The target is the type II restriction enzyme MunI from Mycoplasma sp.

Target sequence: MGKSELSGRLNWQALAGLKASGAEQNLYNVFNAVFEGTKYVLYEKPKHLKNLYAQVVLPDDVIKEIFNPLIDLSTTQWGVSPDFAIENTETHKILFGEIKRQDGWVEGKDPSAGRGNAHERSCKLFTPGLLKAYRTIGGINDEEILPFWVVFEGDITRDPKRVREITFWYDHYQDNYFMWRPNESGEKLVQHFNEKLKKYLD

Starting binder sequence: SPIEILEQIAERVKKYLGGEEEYKSKVTRLYRSFRSFMNDSDEEDQKELLQQFVPIILFIIAEYLEKKQ

Folding the sequences together gives this model.
Amino acid sequence: MGKSELSGRLNWQALAGLKASGAEQNLYNVFNAVFEGTKYVLYEKPKHLKNLYAQVVLPDDVIKEIFNPLIDLSTTQWGVSPDFAIENTETHKILFGEIKRQDGWVEGKDPSAGRGNAHERSCKLFTPGLLKAYRTIGGINDEEILPFWVVFEGDITRDPKRVREITFWYDHYQDNYFMWRPNESGEKLVQHFNEKLKKYLD
Amino acid sequence: SPIEILEQIAERVKKYLGGEEEYKSKVTRLYRSFRSFMNDSDEEDQKELLQQFVPIILFIIAEYLEKKQ
């Protein structure tokens, strides 16, 4: 993808830092165009999952022993801010989504926060409580599909080690992620949604 | 710091789990993964990683308590 000074990763990393919302905007633009005039709506940065911690109730003595005073669970909102959501406005079912872009690092400098952890930052999505919250709020209760969708972008989509790790983590839920490869139009992204996910919103 | 909080929570959870070696191993591996990513992250990303770690710990503890009781 694209020319760079030493690698495409340097130029892409700078664009990601300045245009992270722009990369998300490409996905938003694709689906807003496709959904125009339909019952489906894309939400940018939905707030439905802002306080997921409130759904986990632990005994006070456990909270004191483990978290106090390091973290005050009663006053801190601990949750997920999804990058997007897709709703069927007739059924009110909602599929929450994440956009995970990971490119390389700048040669000769220390690794950056975005280089090595994008896929591991999504590991919370596989926890029972978060899965339950997604199903409860979004209404997708079909057990053969996870209640979220992750769209991977950037060099991570071409990294054999990361692709293998992601394939392993999703197990039989391979439809719950999509590798939006560099230079691909949104056609395959939309096709994946239409063929693999849309039926669970109906 | 987010790293110091991460470490202390992991240690307290492992102490709380006592002899439950399977759960302690899961917490240890989770801690090591998050610590490694935090070492390569600025403070803002470290805070975000901590925000992801805490809910996972909450659910691990909840699962343990449900199994035990």

All structures and outcomes here are computed predictions, not measurements.

## Design 1: Position 61

Binder Ile61, in helix 3, rests against target Leu58, Ile66 and Phe67. What does Ile61→Leu do?

Prediction: The predicted effect is positive, and this design becomes the parent, the basis for further changes and comparisons. Leucine touches the same residues, so the contacts alone do not explain the gain. Its different branching may fit this hydrophobic patch better.

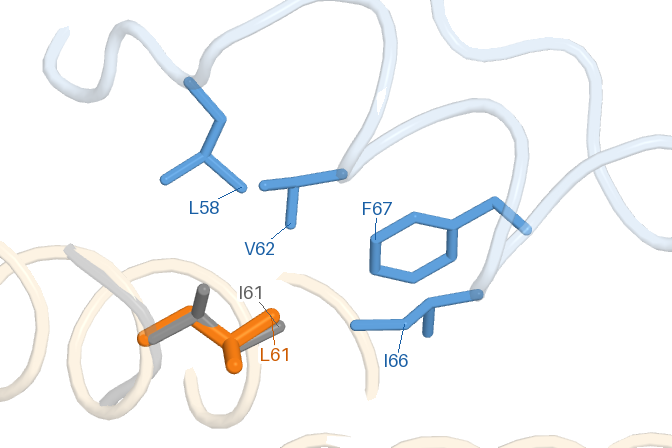
Ile61→Leu, with the old side chain gray, the new one orange, and target Leu58, Val62, Ile66 and Phe67 blue. In every panel, a dashed line is a polar contact in that particular model; the text goes by what most predictions agree on, which may be fewer bonds.

## Design 2: Positions 9 and 12

In binder helix 1, Ile9 touches target Phe67 and Ile71, while Arg12 hydrogen-bonds to the target backbone at Ile66 and Asn68. How do Ile9→Val and Arg12→Pro fare together?

Prediction: Predicted affinity falls sharply, and the parent stays. No reliable binding arrangement emerges. Proline probably disrupts the helix and cannot make arginine's hydrogen bonds, though the smaller valine may also contribute.

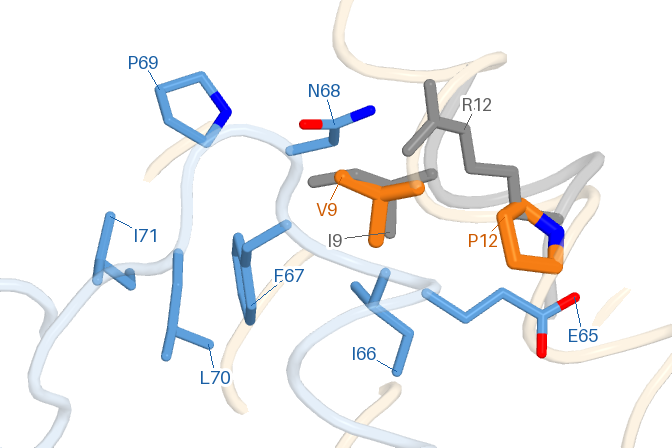
Arg12→Pro and Ile9→Val beside target Ile66, Phe67, Asn68 and Ile71.

## Design 3: Positions 45 and 59

In binder helix 3, Asp45 forms a salt bridge with target Arg121, and Phe59 touches target Val56. What follows from Asp45→Tyr with Phe59→Thr?

Prediction: This design is predicted to bind worse and is set aside. Its placement on the target is uncertain. Losing the charge pair, the aromatic bulk or both could be responsible.

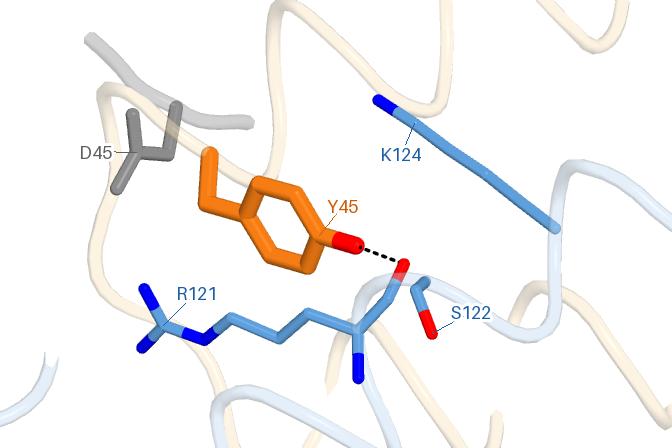
Asp45→Tyr near target Arg121, Ser122 and Lys124.

## Design 4: Positions 37 and 63

Binder Phe37, in helix 2, touches target Cys123, while Glu63, in helix 3, has no consistent partner. What happens with Phe37→Asp and Glu63→Asp?

Prediction: Predicted affinity rises slightly, and both changes carry forward. The binder shifts, and its Asp37 replaces Asp45 as the salt-bridge partner of target Arg121. Asp63 only grazes target Pro128. Helix 2 also gains contacts with target Lys124 and Trp169, so the benefit may come from the broader rearrangement.

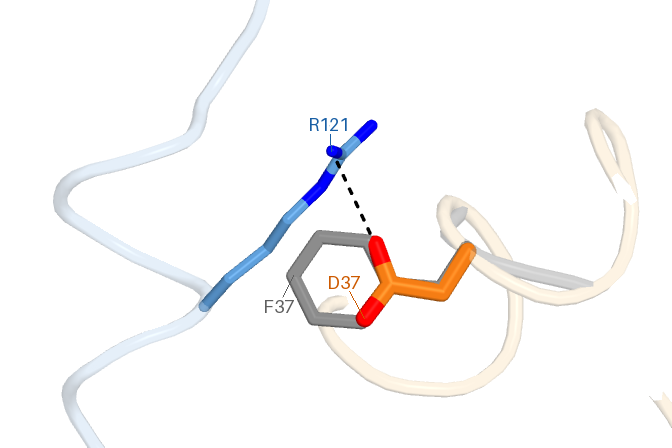
Phe37→Asp beside target Arg121.

## Design 5: Positions 16 and 33

Binder Tyr16, in helix 1, lies against target Val62 and Ile66. Ser33, in helix 2, hydrogen-bonds to the backbone of target Arg121. How do Tyr16→Phe and Ser33→Gln affect binding?

Prediction: Predicted affinity is about the same, so the parent stays. Phe16 keeps both partners, suggesting that the ring matters more than the hydroxyl. Gln33 preserves the backbone bond and also reaches target Glu120.

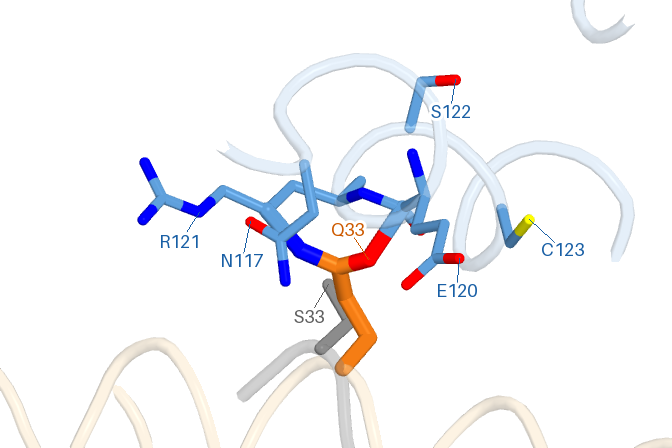
Ser33→Gln near target Asn117, Glu120 and Arg121.

## Design 6: Positions 56 and 58

In binder helix 3, Ile56 touches target Val80 and Thr127, and Leu58 meets target Tyr53, Val56, Phe67 and Leu73. What comes of Ile56→Gln with Leu58→Ala?

Prediction: The predicted effect is neutral, and the design is not kept. Gln56 hydrogen-bonds to target Thr127 and touches Leu130, while Ala58 retains only target Tyr53. New polar contacts may offset the lost packing.

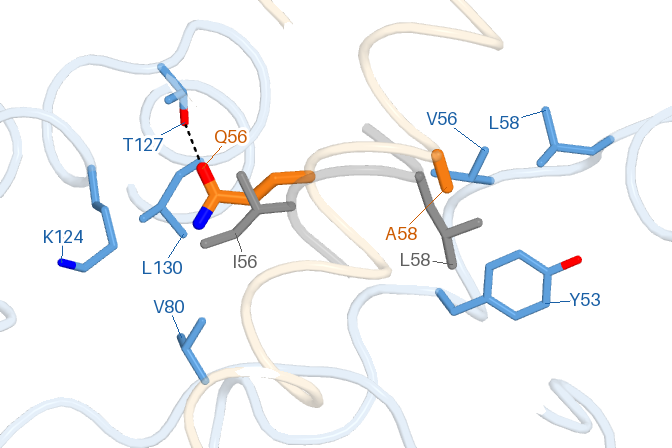
Leu58→Ala and Ile56→Gln among target Tyr53, Val56, Val80, Thr127 and Leu130.

## Design 7: Positions 29 and 58

Binder Arg29, in helix 2, leans on target Trp169, and binder Leu58 still occupies the patch around target Tyr53 and Phe67. What if Arg29→Ile accompanies Leu58→Ala?

Prediction: This design is predicted to bind better and becomes the parent. Ile29 just brushes target Cys123, and Ala58 touches target Tyr53. Nearby, binder Val54 gains target Ile71, and binder Pro55 gains target Tyr53. A smaller residue at 58 may let helix 3 settle differently, but Design 6 shares that change without a gain, and neither design isolates it.

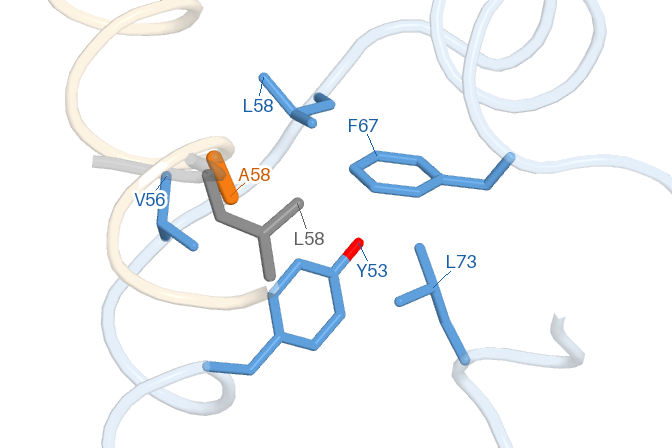
Leu58→Ala facing target Tyr53, Val56, Phe67 and Leu73.

## Design 8: Position 55

Binder Pro55, in helix 3, sits against target Tyr53, Trp78 and Gly79. What does Pro55→Asp do?

Prediction: Predicted affinity holds about level, and proline stays. Asp55 hydrogen-bonds to target Trp78, but the binder shifts and its Asp37 loses the salt bridge to target Arg121. These effects may cancel.

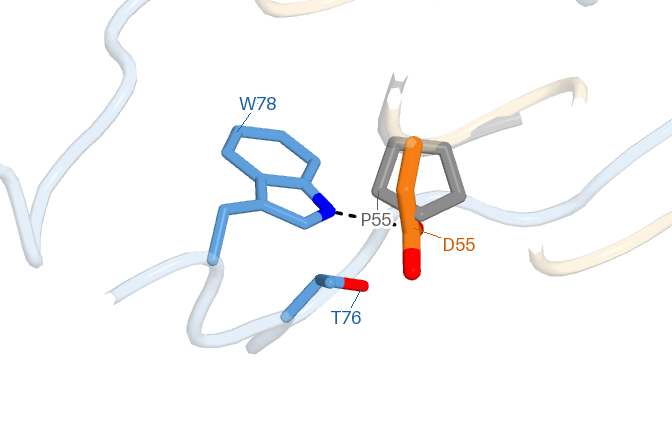
Pro55→Asp beside target Thr76 and Trp78.

## Design 9: Positions 26 and 56

Binder Lys26, in helix 2, skims target Pro128, while Ile56 contacts target Val80 and Thr127. How does a design with Lys26→Ile and Ile56→Asp compare?

Prediction: Predicted affinity rises, giving a new parent. Ile26 nestles against target Cys123, Phe126 and Thr127, and Asp56 forms a salt bridge with target Lys124. Either could help, one by covering nonpolar surface and the other by pairing with a positive charge.

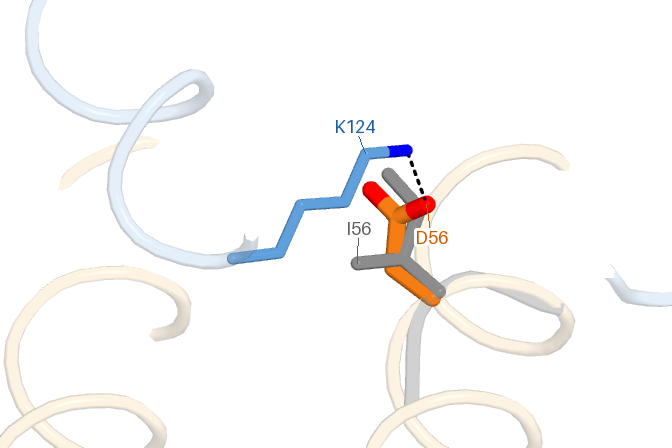
Ile56→Asp beside target Lys124.

## Design 10: Positions 25, 67 and 68

Binder Ser25, in helix 2, and Lys68, in helix 3, have no lasting target contacts, while Lys67 touches target Pro128. What results from Ser25→Lys, Lys67→Val and Lys68→Asn?

Prediction: The predicted effect is positive, and all three changes join the parent. Lys25 lies against target Trp169, Val67 keeps the Pro128 contact, and Asn68 remains unengaged. Binder Ile26 also reaches Trp169, and Asp56 adds a salt bridge to target Arg121. Fuller coverage of the tryptophan and the extra charge pair may explain the gain, though no single change can be credited.

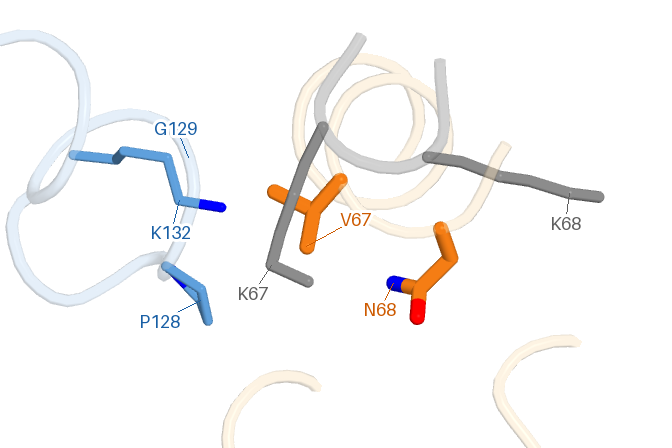
Lys67→Val and Lys68→Asn near target Pro128, Gly129 and Lys132.

## Design 11: Position 55

Binder Pro55 now rests on target Thr76 and Trp78. What happens with Pro55→Gly?

Prediction: The design is predicted to bind about as well as the parent, which stays. Gly55 makes only glancing contact with target Thr76, Gln77 and Trp78, and other contacts come and go. As in Design 8, the proline ring appears dispensable.

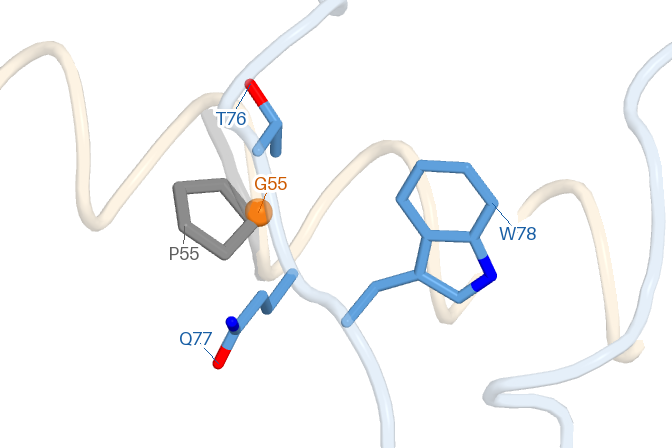
Pro55→Gly beside target Thr76, Gln77 and Trp78.

## Design 12: Positions 12 and 29

Binder Arg12 bonds to the target backbone at Ile66 and Asn68, and Ile29 now touches target Glu120, Cys123 and Trp169. What do Arg12→Trp and Ile29→Trp bring?

Prediction: Predicted affinity falls slightly, and neither change is kept. Trp12 spreads over target Asp61, Val62, Glu65 and Ile66, while Trp29 meets target Cys123, Glu165, Phe168 and Trp169. The added bulk may not quite repay the loss of arginine's hydrogen bonds, although either change could be responsible.

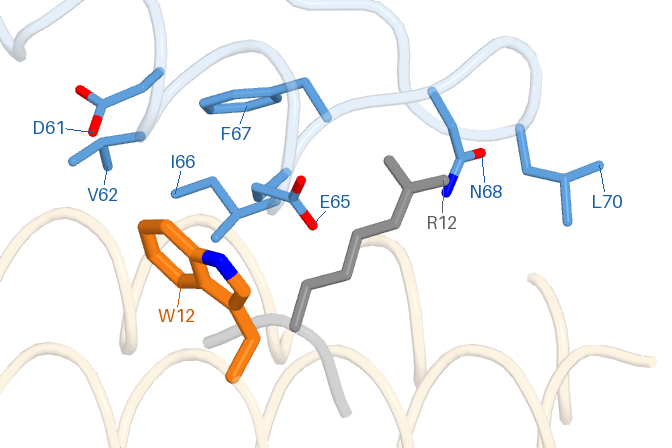
Arg12→Trp among target Asp61, Val62, Glu65, Ile66 and Asn68.

## Design 13: Positions 29 and 63

Binder Asp63 now hydrogen-bonds to target Tyr53 and Thr127 and to the backbone of Gly129 and Leu130. Binder Ile29 covers target Glu120, Cys123 and Trp169. How do Ile29→Glu and Asp63→Glu fare?

Prediction: The predicted effect is negative, so the parent stands. Glu29 keeps only target Trp169, and Glu63 loses the hydrogen bonds to target Tyr53 and Gly129. A negative charge may be unwelcome near target Glu120, and the longer acid at 63 may fit less neatly.

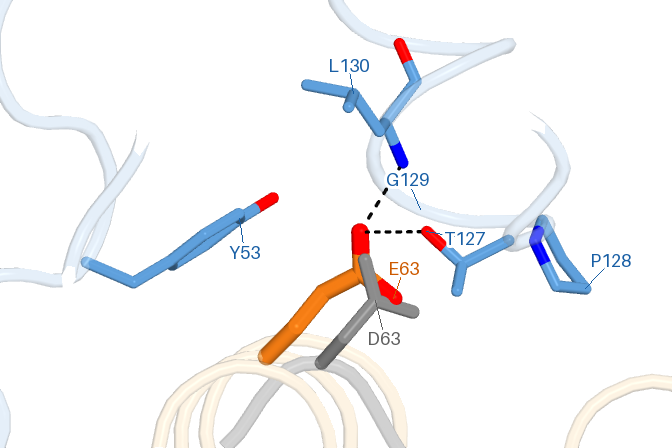
Asp63→Glu among target Tyr53, Thr127, Gly129 and Leu130.

## Design 14: Position 56

Binder Asp56 forms salt bridges with target Arg121 and Lys124. What does Asp56→Ile do?

Prediction: This design is predicted to bind far worse, and aspartate stays. The binder shifts, with Ile56 lying against target Val80, Gly129 and Leu130. Because this change comes alone, it shows the importance of Asp56 in this parent, most likely through charge pairing.

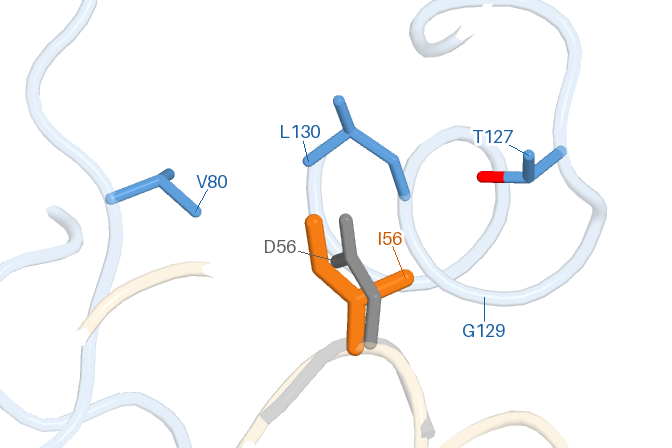
Asp56→Ile near target Val80, Thr127, Gly129 and Leu130.

## Design 15: Position 29

Binder Ile29 contacts target Glu120, Cys123 and Trp169. What follows from Ile29→Met?

Prediction: Predicted affinity is essentially unchanged, and the parent is retained. Met29 touches target Cys123, Phe168 and Trp169, suggesting that either medium-sized hydrophobic side chain serves here.

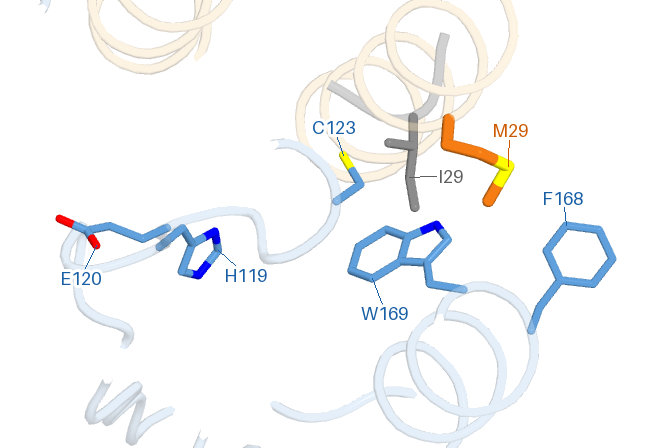
Ile29→Met beside target Glu120, Cys123, Phe168 and Trp169.

## What the predictions favor

Design 10 is the best overall. It is predicted to bind far better than the starting binder, with a confidently modelled interface.

Final sequence: SPIEILEQIAERVKKYLGGEEEYKKIVTILYRSFRSDMNDSDEEDQKELLQQFVPDIAFILADYLEVNQ

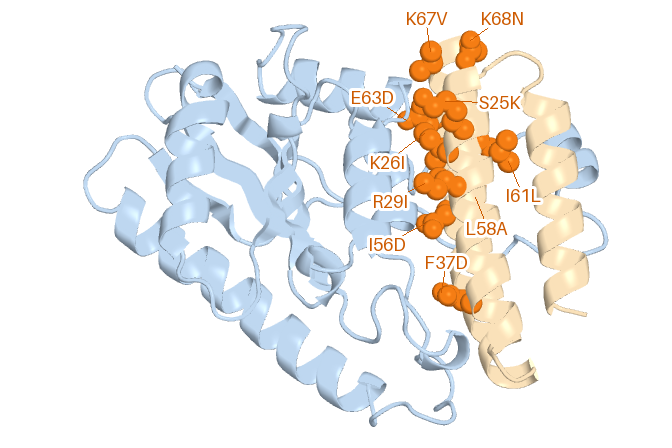
The final complex, with the target pale blue, the binder pale orange and side chains that differ from the start as orange spheres.

The clearest preference is for aspartate at binder position 56, facing target Arg121 and Lys124. Leucine is favored over isoleucine at 61, against target Ile66 and Phe67.

Evidence from combined changes is less direct. It favors a short acid at 63 to hydrogen-bond around target Tyr53 and Thr127, and arginine at 12 to reach the target backbone. On helix 2, it favors medium-sized hydrophobic residues at 26 and 29 over target Cys123 and Trp169, with Lys25 alongside. Binder Phe59 provides broad aromatic packing, while alanine suffices at 58. Position 55 tolerates proline, aspartate or glycine.

The predictions argue against replacing Asp56 with a hydrophobic residue. More tentatively, they discourage proline within helix 1, glutamate at 29 or 63, and trading hydrogen bonds for bulk.